# Designing a minibinder against a cysteine-rich CPCC domain

The target was a cysteine-rich CPCC domain-containing protein from Pseudomonadota, possibly one domain of a longer chain.

Target sequence: MTHDTKFPCPCCGYRVHDREPGFNQVCPICGWEDDLTQLRFARMPGSSNTVSLEEAQLNFRDYGASERRSIGNTRTPVEGEIRDDGWRPIDPSRDNIEQPVRGIAYGDSYPWPDTTVLYYWRMSYWRRVVG

Its binding site consisted mostly of loops, bordered by short stretches of helix and strand. The starting design, a helical minibinder of 94 residues, met it mainly through helix 2, the end of helix 4 and the following loop.

Starting binder: SVLEEVVRRVRRYLPGMGPEEVERAQNHFVRVAERHGMSIEEVERAVREGATPEERETLEAIFEDYAERTANNPDLDDEAQEALKESVLGIVRR

Folding the sequences together gives this model.
């Protein structure tokens, strides 16, 4: 058993998922559904989750769930569930979050096969502005 | 199956769907169905073998909810979003 085999929920930061981003696994801690489009376009609401990732992170801070309909289907982290290194809520002034333009064929531009580069808080973030 | 038909209809509008994207779409549909109170097994039976009036109301809600969320994709302009919704809803509306 290793924590290295678990992937983080981007809403609460805890390493809970058995699969890389985008398999619509539901985070048992905060209720966020792991939607690849909403990870890439973290300010976009109305996909698998009614709220955007950015809004979900604020909701989790404020009432312990990603959105209101997930209240009652959350729990506190159990022993061994740790936050991903460096995870923090989105900071719009620092994070280079992609903004979509409708009608652009983004499907071909996802970072296959390694979608973990969409984790905005990691050094490996594909849109990281470092120089 | 219903999952296969859903994916087939979505792929018409999002043709770059490889095996991982197919799995994602299927997982998403299952989650939507569960939120409305039907397991995928119940959905499959109701679509294939006939739905009670109550089940039909729930099925229409499931497909409408799923279609709306799936169509809300930056890859799609407004016209394509509407076409995708109509295609997916066609599975349950005859």
């Amino acid at each position: 058993m290793t924590h290295d085999t678990k992937f983080p929920c981007p809403c609460c930061g805890y390493r809970v998922h058995d699969r890389e981003p985008g398999f619509n696994q539901v985070c048992p801690i905060c209720g966020w559904e792991d939607d690849l489009t909403q990870l890439r376009f973290a300010r976009m609401p109305g996909s698998s989750n009614t709220v955007s990732l950015e809004e979900a992170q604020l909701n989790f801070r404020d009432y312990g769930a990603s959105e209101r309909r997930s209240i009652g289907n959350t729990r506190t982290p159990v022993e061994g569930e740790i936050r991903d290194d460096g995870w923090r809520p989105i900071d719009p002034s620092r994070d280079n979050i992609e903004q979509p333009v409708r009608g652009i064929a983004y499907g071909d531009s996802y970072p296959w096969p390694d979608t973990t580069v969409l984790y905005y808080w990691r050094m490996s973030y594909w849109r990281r502005v470092v120089g | 199956s219903v999952l296969e038909e859903v994916v087939r209809r979505v792929r018409r509008y999002l043709p770059g769907m490889g095996p991982e994207e197919v799995e994602r779409a299927q997982n998403h549909f299952v989650r939507v169905a569960e939120r409305h109170g039907m397991s995928i097994e119940e959905v499959e039976r109701a679509v294939r073998e006939g739905a009670t009036p109550e089940e039909r109301e729930t099925l229409e809600a499931i497909f409408e909810d799923y279609a709306e969320r799936t169509a809300n994709n930056p890859d799609l302009d407004d016209e394509a979003q509407e076409a995708l919704k109509e295609s997916v809803l066609g599975i349950v509306r005859r």

All structures and changes in binding below came from prediction, not measurement. At each step, a script made a few swaps in the incumbent, the best design so far, and the variant was compared with it. Swapped residues always belong to the binder.

Step 1. Arg69Glu was paired with Asp75Trp. Binder Arg69, in helix 4, had hydrogen-bonded to target Ser47, Ser48 and Thr50, and the loop residue Asp75 to the backbone of target Tyr106 and Gly107. The pair was computed to be unfavorable, and no reliable pose emerged. Tryptophan cannot accept hydrogen bonds as aspartate does, nor can glutamate donate them like arginine, so either swap could have been responsible.

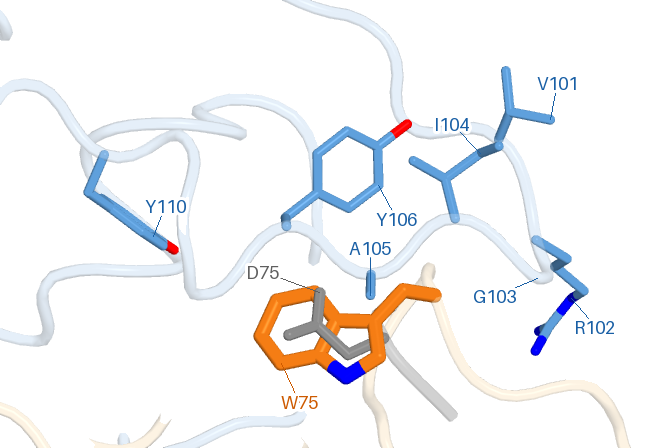
Asp75Trp near target Ala105 and Tyr106, with the old side chain gray, the new one orange and target residues blue. Throughout, dashed lines are the polar contacts of just the one model drawn; the text follows the consensus of the predictions, so the two can differ.

Step 2. Arg35Glu reversed a helix 2 charge lying against target Arg69, while Leu76Asp changed a loop residue that grazed target Arg102 and Gly103. These swaps were predicted to diminish binding. Placing acids near arginines looked sensible, but the variant's position was too uncertain to explain the loss.

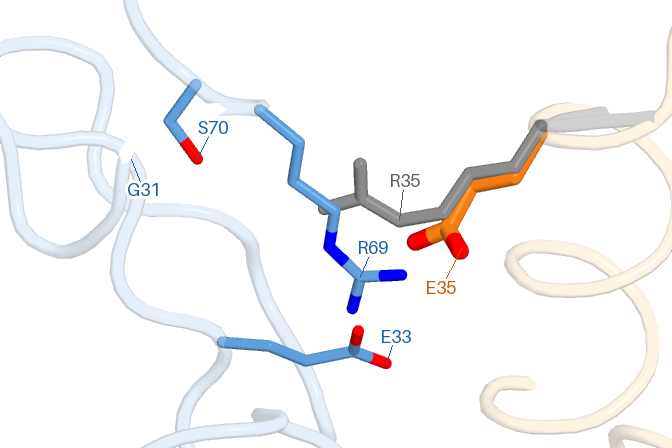
Arg35Glu, overlaid on the earlier pose, with target Glu33 and Arg69.

Step 3. His28Met altered a helix 2 residue resting on target Ser48, and Gln81Arg a helix 5 residue hydrogen-bonded to target Arg102. The variant was expected to be a stronger binder and became the incumbent. Met28 only brushed target Ser47 and Ser48. Arg81 packed against target Arg102 despite their like charges, and the backbones of binder Asn72 and Leu76 gained hydrogen bonds to that arginine. A better-seated loop may have supplied the gain.

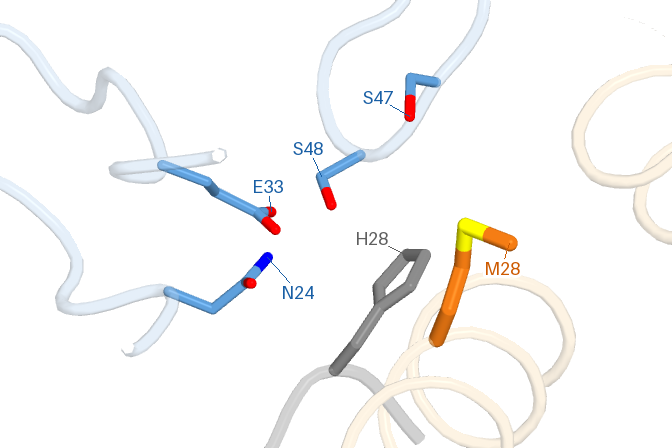
His28Met with target Asn24, Glu33, Ser47 and Ser48.

Step 4. Arg31Asp, Arg69His and Arg81Leu removed three arginines. The first, in helix 2, had formed a salt bridge with target Glu33, the second had bonded to target Ser47 and Thr50, and the third had leaned on target Arg102. The combination was computed to be unfavorable. No dependable complex was found, though aspartate facing Glu33 plausibly turned attraction into repulsion.

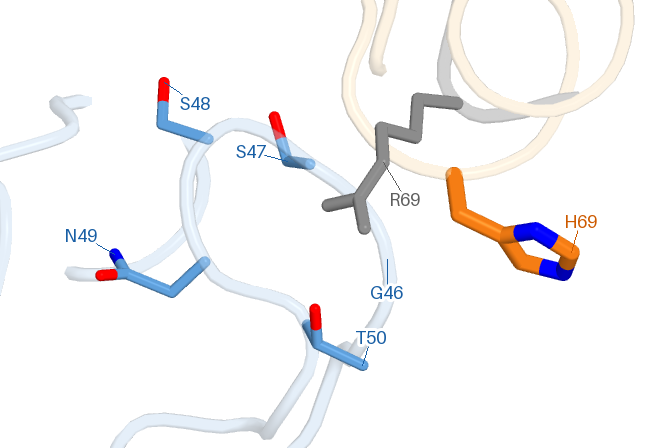
Arg69His, overlaid on the earlier pose, with target Ser47, Ser48 and Thr50.

Step 5. Val10Ala in helix 1 and Val92Ile in helix 5 changed residues with no lasting target contact. A weaker binder was expected. Neither new side chain reached the target, so the contacts offered no explanation.

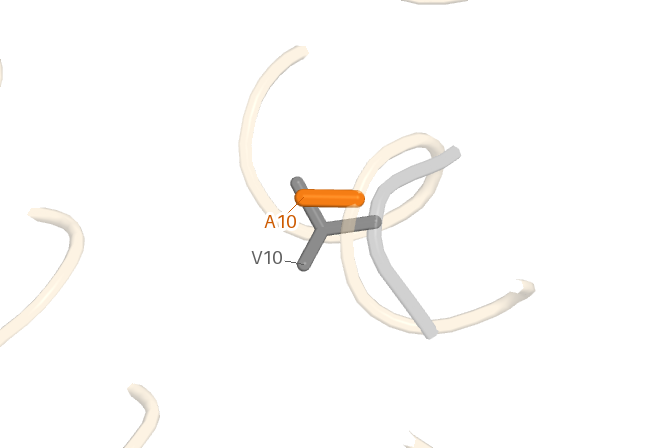
Val10Ala, with no target residue near enough to draw.

Step 6. Ala71Leu and Arg81Glu both lay near target Arg102, which had bonded to the backbone of Ala71 in helix 4 and packed against Arg81. Together they were predicted to diminish binding sharply, leaving the pose unresolved. Glutamate might have complemented Arg102, but any benefit could have been masked by the bulkier leucine.

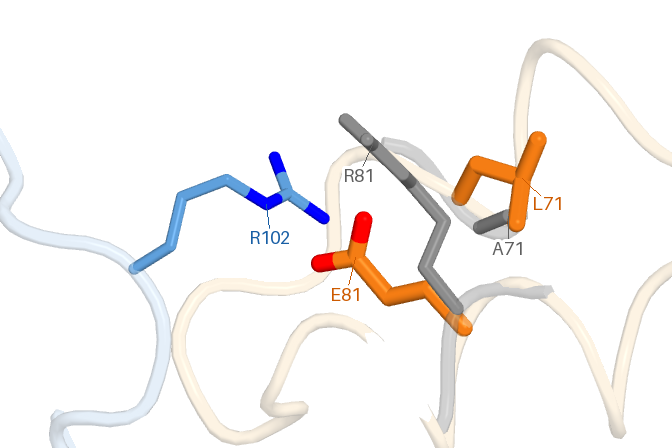
Arg81Glu and Ala71Leu, overlaid on the earlier pose, with target Arg102.

Step 7. Glu20Ser, Arg31Tyr and Leu76Ile came together. Glu20, in helix 2, had skimmed target Phe23, Arg31 had paired with target Glu33, and the Leu76 backbone had bonded to target Arg102. The set was computed to be strongly unfavorable. It could not be placed with confidence, and the loss of Arg31's charge was one possible cause.

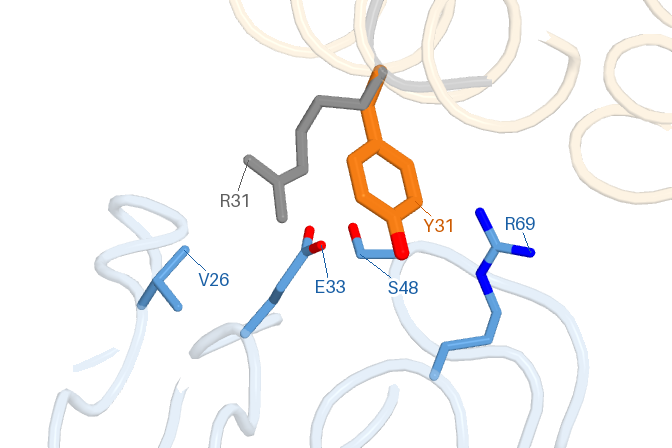
Arg31Tyr, overlaid on the earlier pose, with target Val26, Glu33 and Arg69.

Step 8. Asp75Glu lengthened the acid that held the backbone of target Tyr106 and Gly107, and Arg81Gln restored the original residue beside target Arg102. This variant was expected to be a weaker binder and had no trustworthy pose. Glutamate may have overreached the backbone groups, or the reversion may have undone the earlier gain.

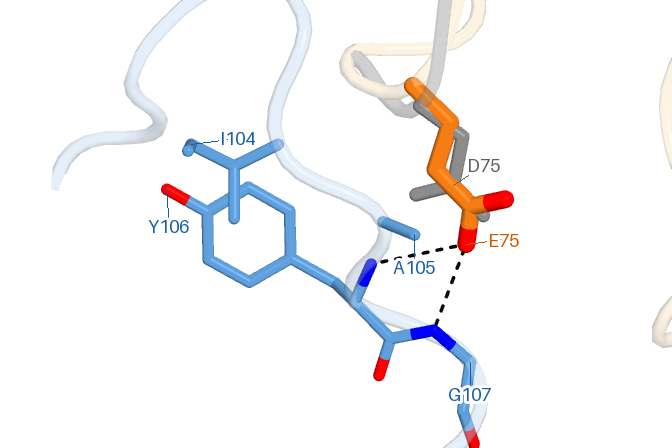
Asp75Glu with target Ala105, Tyr106 and Gly107.

Step 9. Asn73Glu changed a loop residue whose backbone bonded to target Arg102, and Asp75Trp again replaced the partner of target Tyr106 and Gly107. A large drop in binding was predicted, with no settled arrangement. As in step 1, a bulky ring probably could not stand in for the small carboxylate.

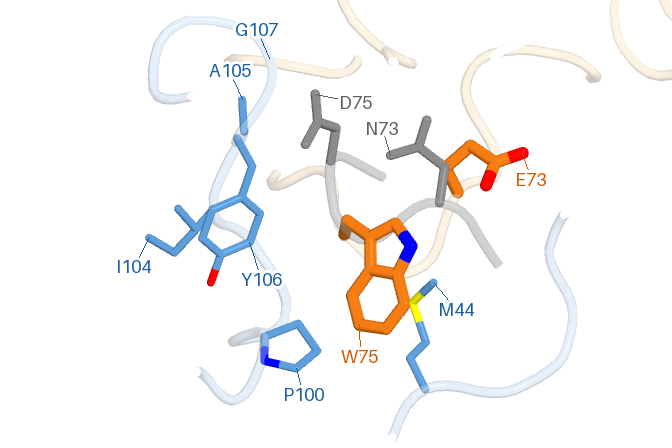
Asp75Trp and Asn73Glu with target Met44, Pro100, Tyr106 and Gly107.

Step 10. Arg24Ala shortened a helix 2 residue bonded to the backbone of target Gly22. Pro74Ile replaced a loop proline nestled among target Thr37, Phe41, Met44, Pro100 and Tyr106, its backbone bonded to target Gly103. The result was computed to be highly unfavorable, and its geometry was uncertain. Isoleucine is also nonpolar, but lacks the compact ring that probably both fitted this pocket and stiffened the loop.

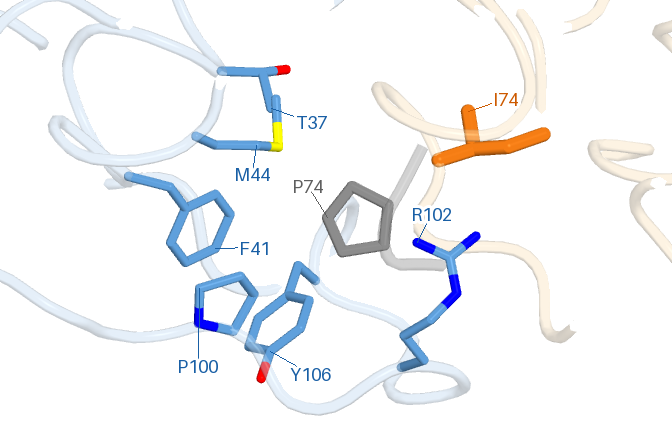
Pro74Ile, overlaid on the earlier pose, with target Thr37, Phe41, Met44, Pro100 and Tyr106.

Step 11. Ala71Leu, Asn73Arg and Asp75Gly altered two residues whose backbones held target Arg102 and a third that held target Tyr106 and Gly107. The design was expected to be a much weaker binder. No convincing pose remained, perhaps because glycine removed the carboxylate and loosened the loop.

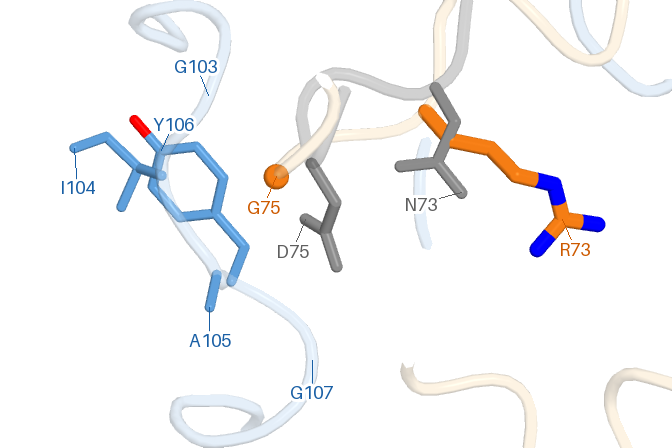
Asp75Gly and Asn73Arg, overlaid on the earlier pose, with target Gly103 through Gly107.

Step 12. Pro74Gln changed the pocket-filling proline, and Asp77Ser a loop residue lightly touching target Arg102 and Gly103. The swaps were predicted to diminish binding greatly. The complex was poorly defined, but a flexible, polar glutamine seemed ill suited to a largely nonpolar pocket.

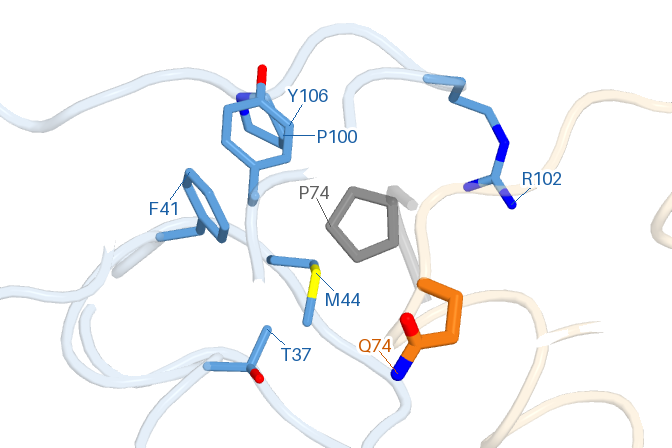
Pro74Gln, overlaid on the earlier pose, with target Phe41, Met44, Pro100 and Tyr106.

Step 13. Met28Leu, Arg31Tyr and Arg35His reworked helix 2, where the old residues had respectively brushed target Ser47 and Ser48, paired with target Glu33 and sat near target Arg69. This was computed to be very unfavorable and gave no credible pose. Removing two positive charges near Glu33 may have outweighed any relief of repulsion from target Arg69.

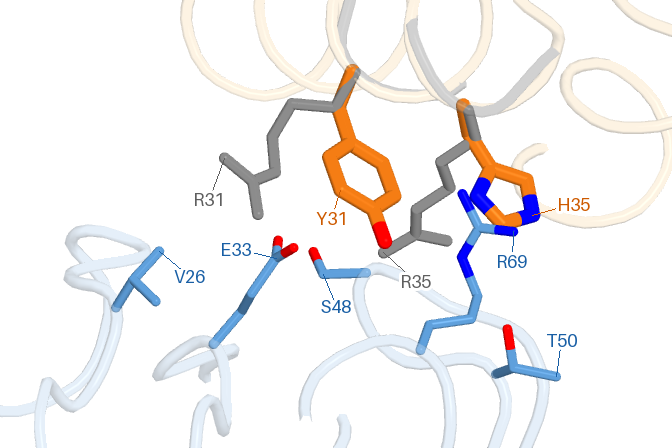
Arg31Tyr and Arg35His, overlaid on the earlier pose, with target Val26, Glu33 and Arg69.

Step 14. Glu20Gly removed a side chain that had skimmed target Phe23, while Thr70Phe changed a helix 4 residue with no steady target contact. The pair was predicted to boost binding and was carried forward. Gly20 just reached target Trp112, and Phe70 made no steady contact. Binder Glu21 now packed on Trp112, and binder Glu23 met target Arg19 and Phe23, although binder Arg24 and Arg69 lost hydrogen bonds. Glycine may have let helix 2 settle differently against the aromatic residues.

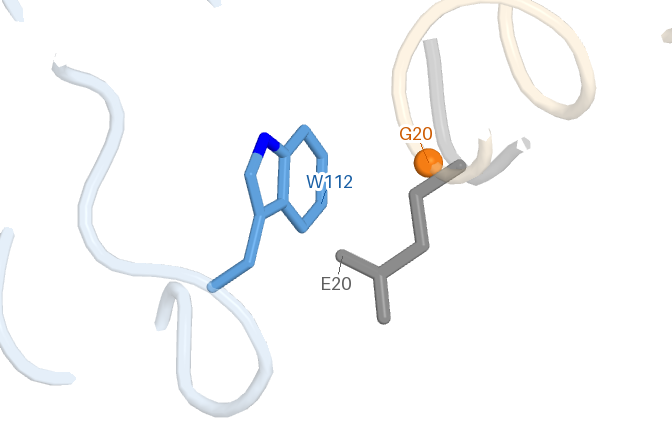
Glu20Gly, with the old binder overlaid on the new pose, beside target Trp112.

Step 15. Pro74Tyr and Asp75Leu replaced both the proline packed against target Phe41 and Met44 and the aspartate bonded to target Tyr106 and Gly107. A far weaker binder was expected, with no reliable placement. Tyrosine was probably too large for the pocket, and leucine's side chain could form no hydrogen bonds.

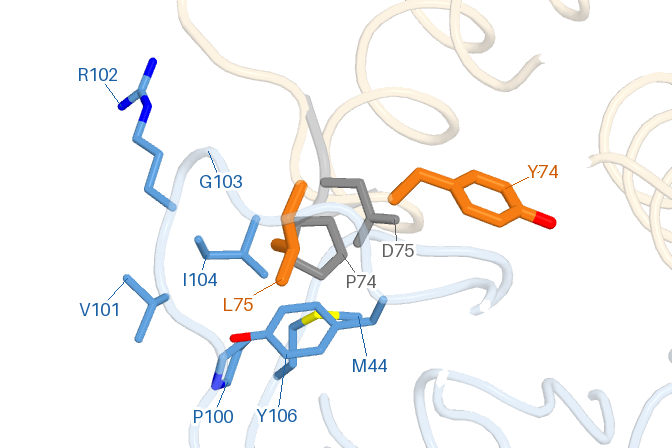
Asp75Leu and Pro74Tyr with target Met44, Pro100, Gly103 and Tyr106.

Step 16. Arg35Leu, Ala71Ser and Asn72Met were next. In this incumbent, Arg35 formed a salt bridge with target Glu33, Ala71 grazed target Arg102, and the backbone of the loop residue Asn72 bonded to Arg102. The trio was computed to be markedly unfavorable. Its pose was indeterminate, but trading two polar interface residues for nonpolar ones was a plausible cause.

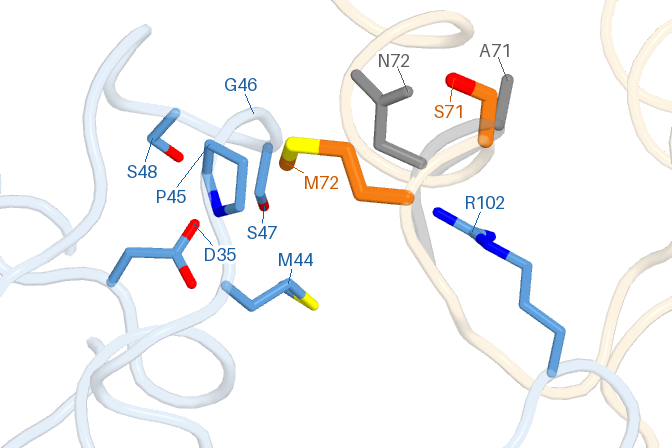
Asn72Met and Ala71Ser, overlaid on the earlier pose, with target Pro45, Gly46 and Arg102.

Step 17. Val10Ala in helix 1, Phe29Leu in helix 2 and Met38Leu in a loop all changed residues without steady target contacts. They were computed to be favorable, giving a new incumbent. None engaged the target, but binder Arg69 regained its bonds to target Ser47 and Thr50, and binder Arg35 packed on target Arg69. Binder Glu21 and Arg24 lost contacts. Repacking within the binder may have helped, though Val10Ala had also been in the unfavorable pair of step 5.

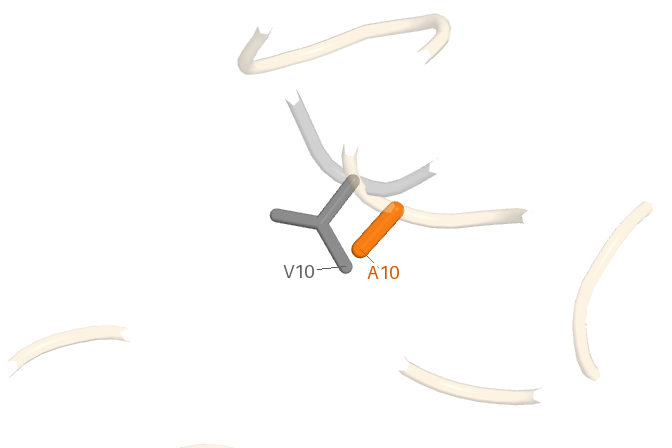
Val10Ala, with no target residue within drawing distance.

Step 18. Gly16Asn in a loop, Glu21Met in helix 2 and Thr58Ile in helix 4 were combined. Of the old residues, only Glu21 had touched the target, faintly, at Gly107. The swaps were predicted to boost binding greatly and were kept. Met21 packed on target Leu36 and Tyr110, Asn16 rested on target Asp108, and Ile58 made no steady contact. Binder Asn72 and Asn73 lost bonds to target Arg102. Replacing a charge with a flexible nonpolar chain probably suited the leucine and tyrosine, although no variant isolated that effect.

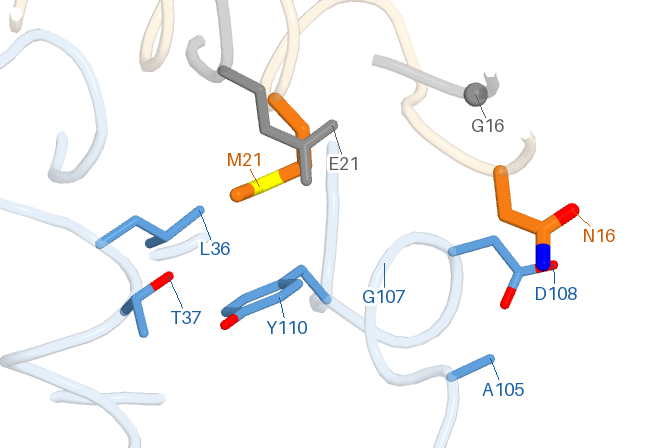
Glu21Met and Gly16Asn with target Leu36, Asp108 and Tyr110.

Step 19. Arg24Lys changed a residue that now formed a salt bridge with target Asp35 and a hydrogen bond with target Ser47. Leu76Gln changed one that lightly touched target Arg102 and Gly103. The variant was expected to be a much weaker binder. Lys24 kept both interactions and Gln76 brushed target Ile104 and Ala105, but the binder shifted. Its Pro19 and Gly20 gained contacts, while its Met21 left target Tyr110 and its Glu23 and Asn27 left target Phe23. That displacement may explain the loss.

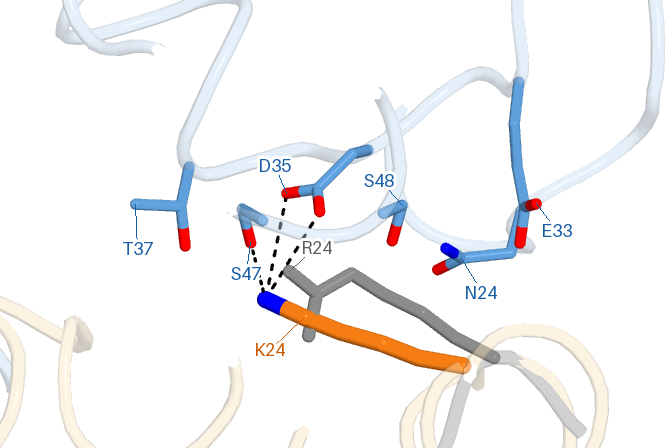
Arg24Lys, with the old binder overlaid on the new pose, beside target Asn24, Asp35 and Ser47.

The best design was the one from step 18, with a confidently modelled interface and far better predicted binding than the start. It carried Val10Ala, Gly16Asn, Glu20Gly, Glu21Met, His28Met, Phe29Leu, Met38Leu, Thr58Ile, Thr70Phe and Gln81Arg.

Final binder: SVLEEVVRRARRYLPNMGPGMVERAQNMLVRVAERHGLSIEEVERAVREGATPEEREILEAIFEDYAERFANNPDLDDEAREALKESVLGIVRR

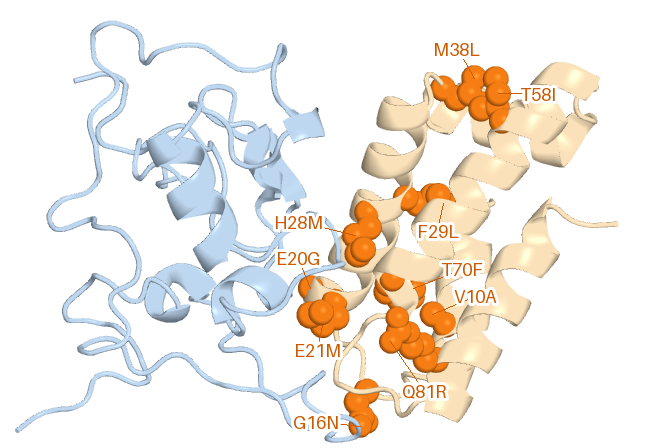
The whole final complex, with the target pale blue, the binder pale orange and side chains that differ from the start as orange spheres.

Since every step combined swaps, the preferences at single positions remained inferences. In the binder's loop, the predictions favored Pro74 in the pocket of target Thr37, Phe41, Met44, Pro100 and Tyr106, and the short acid Asp75 against the backbone of target Tyr106 and Gly107. Binder Asn72 added hydrogen bonds to the backbone of target Pro45 and Gly46.

Along helix 2, they favored nonpolar Met21 against target Leu36 and Tyr110, Glu23 and Asn27 at target Phe23, Arg24 at target Asp35, and Arg31 and Arg35 near target Glu33. They also favored keeping binder Arg69 as a hydrogen-bond donor to target Ser47 and Thr50, and binder Arg81 beside target Arg102, where binder Asp78 supplied a salt bridge.

The predictions argued against replacing Pro74 or Asp75, and against removing interface arginines simply because a like charge lay nearby. Even swaps that kept the charge, aspartate to glutamate and arginine to lysine, appeared only in variants predicted to bind less well.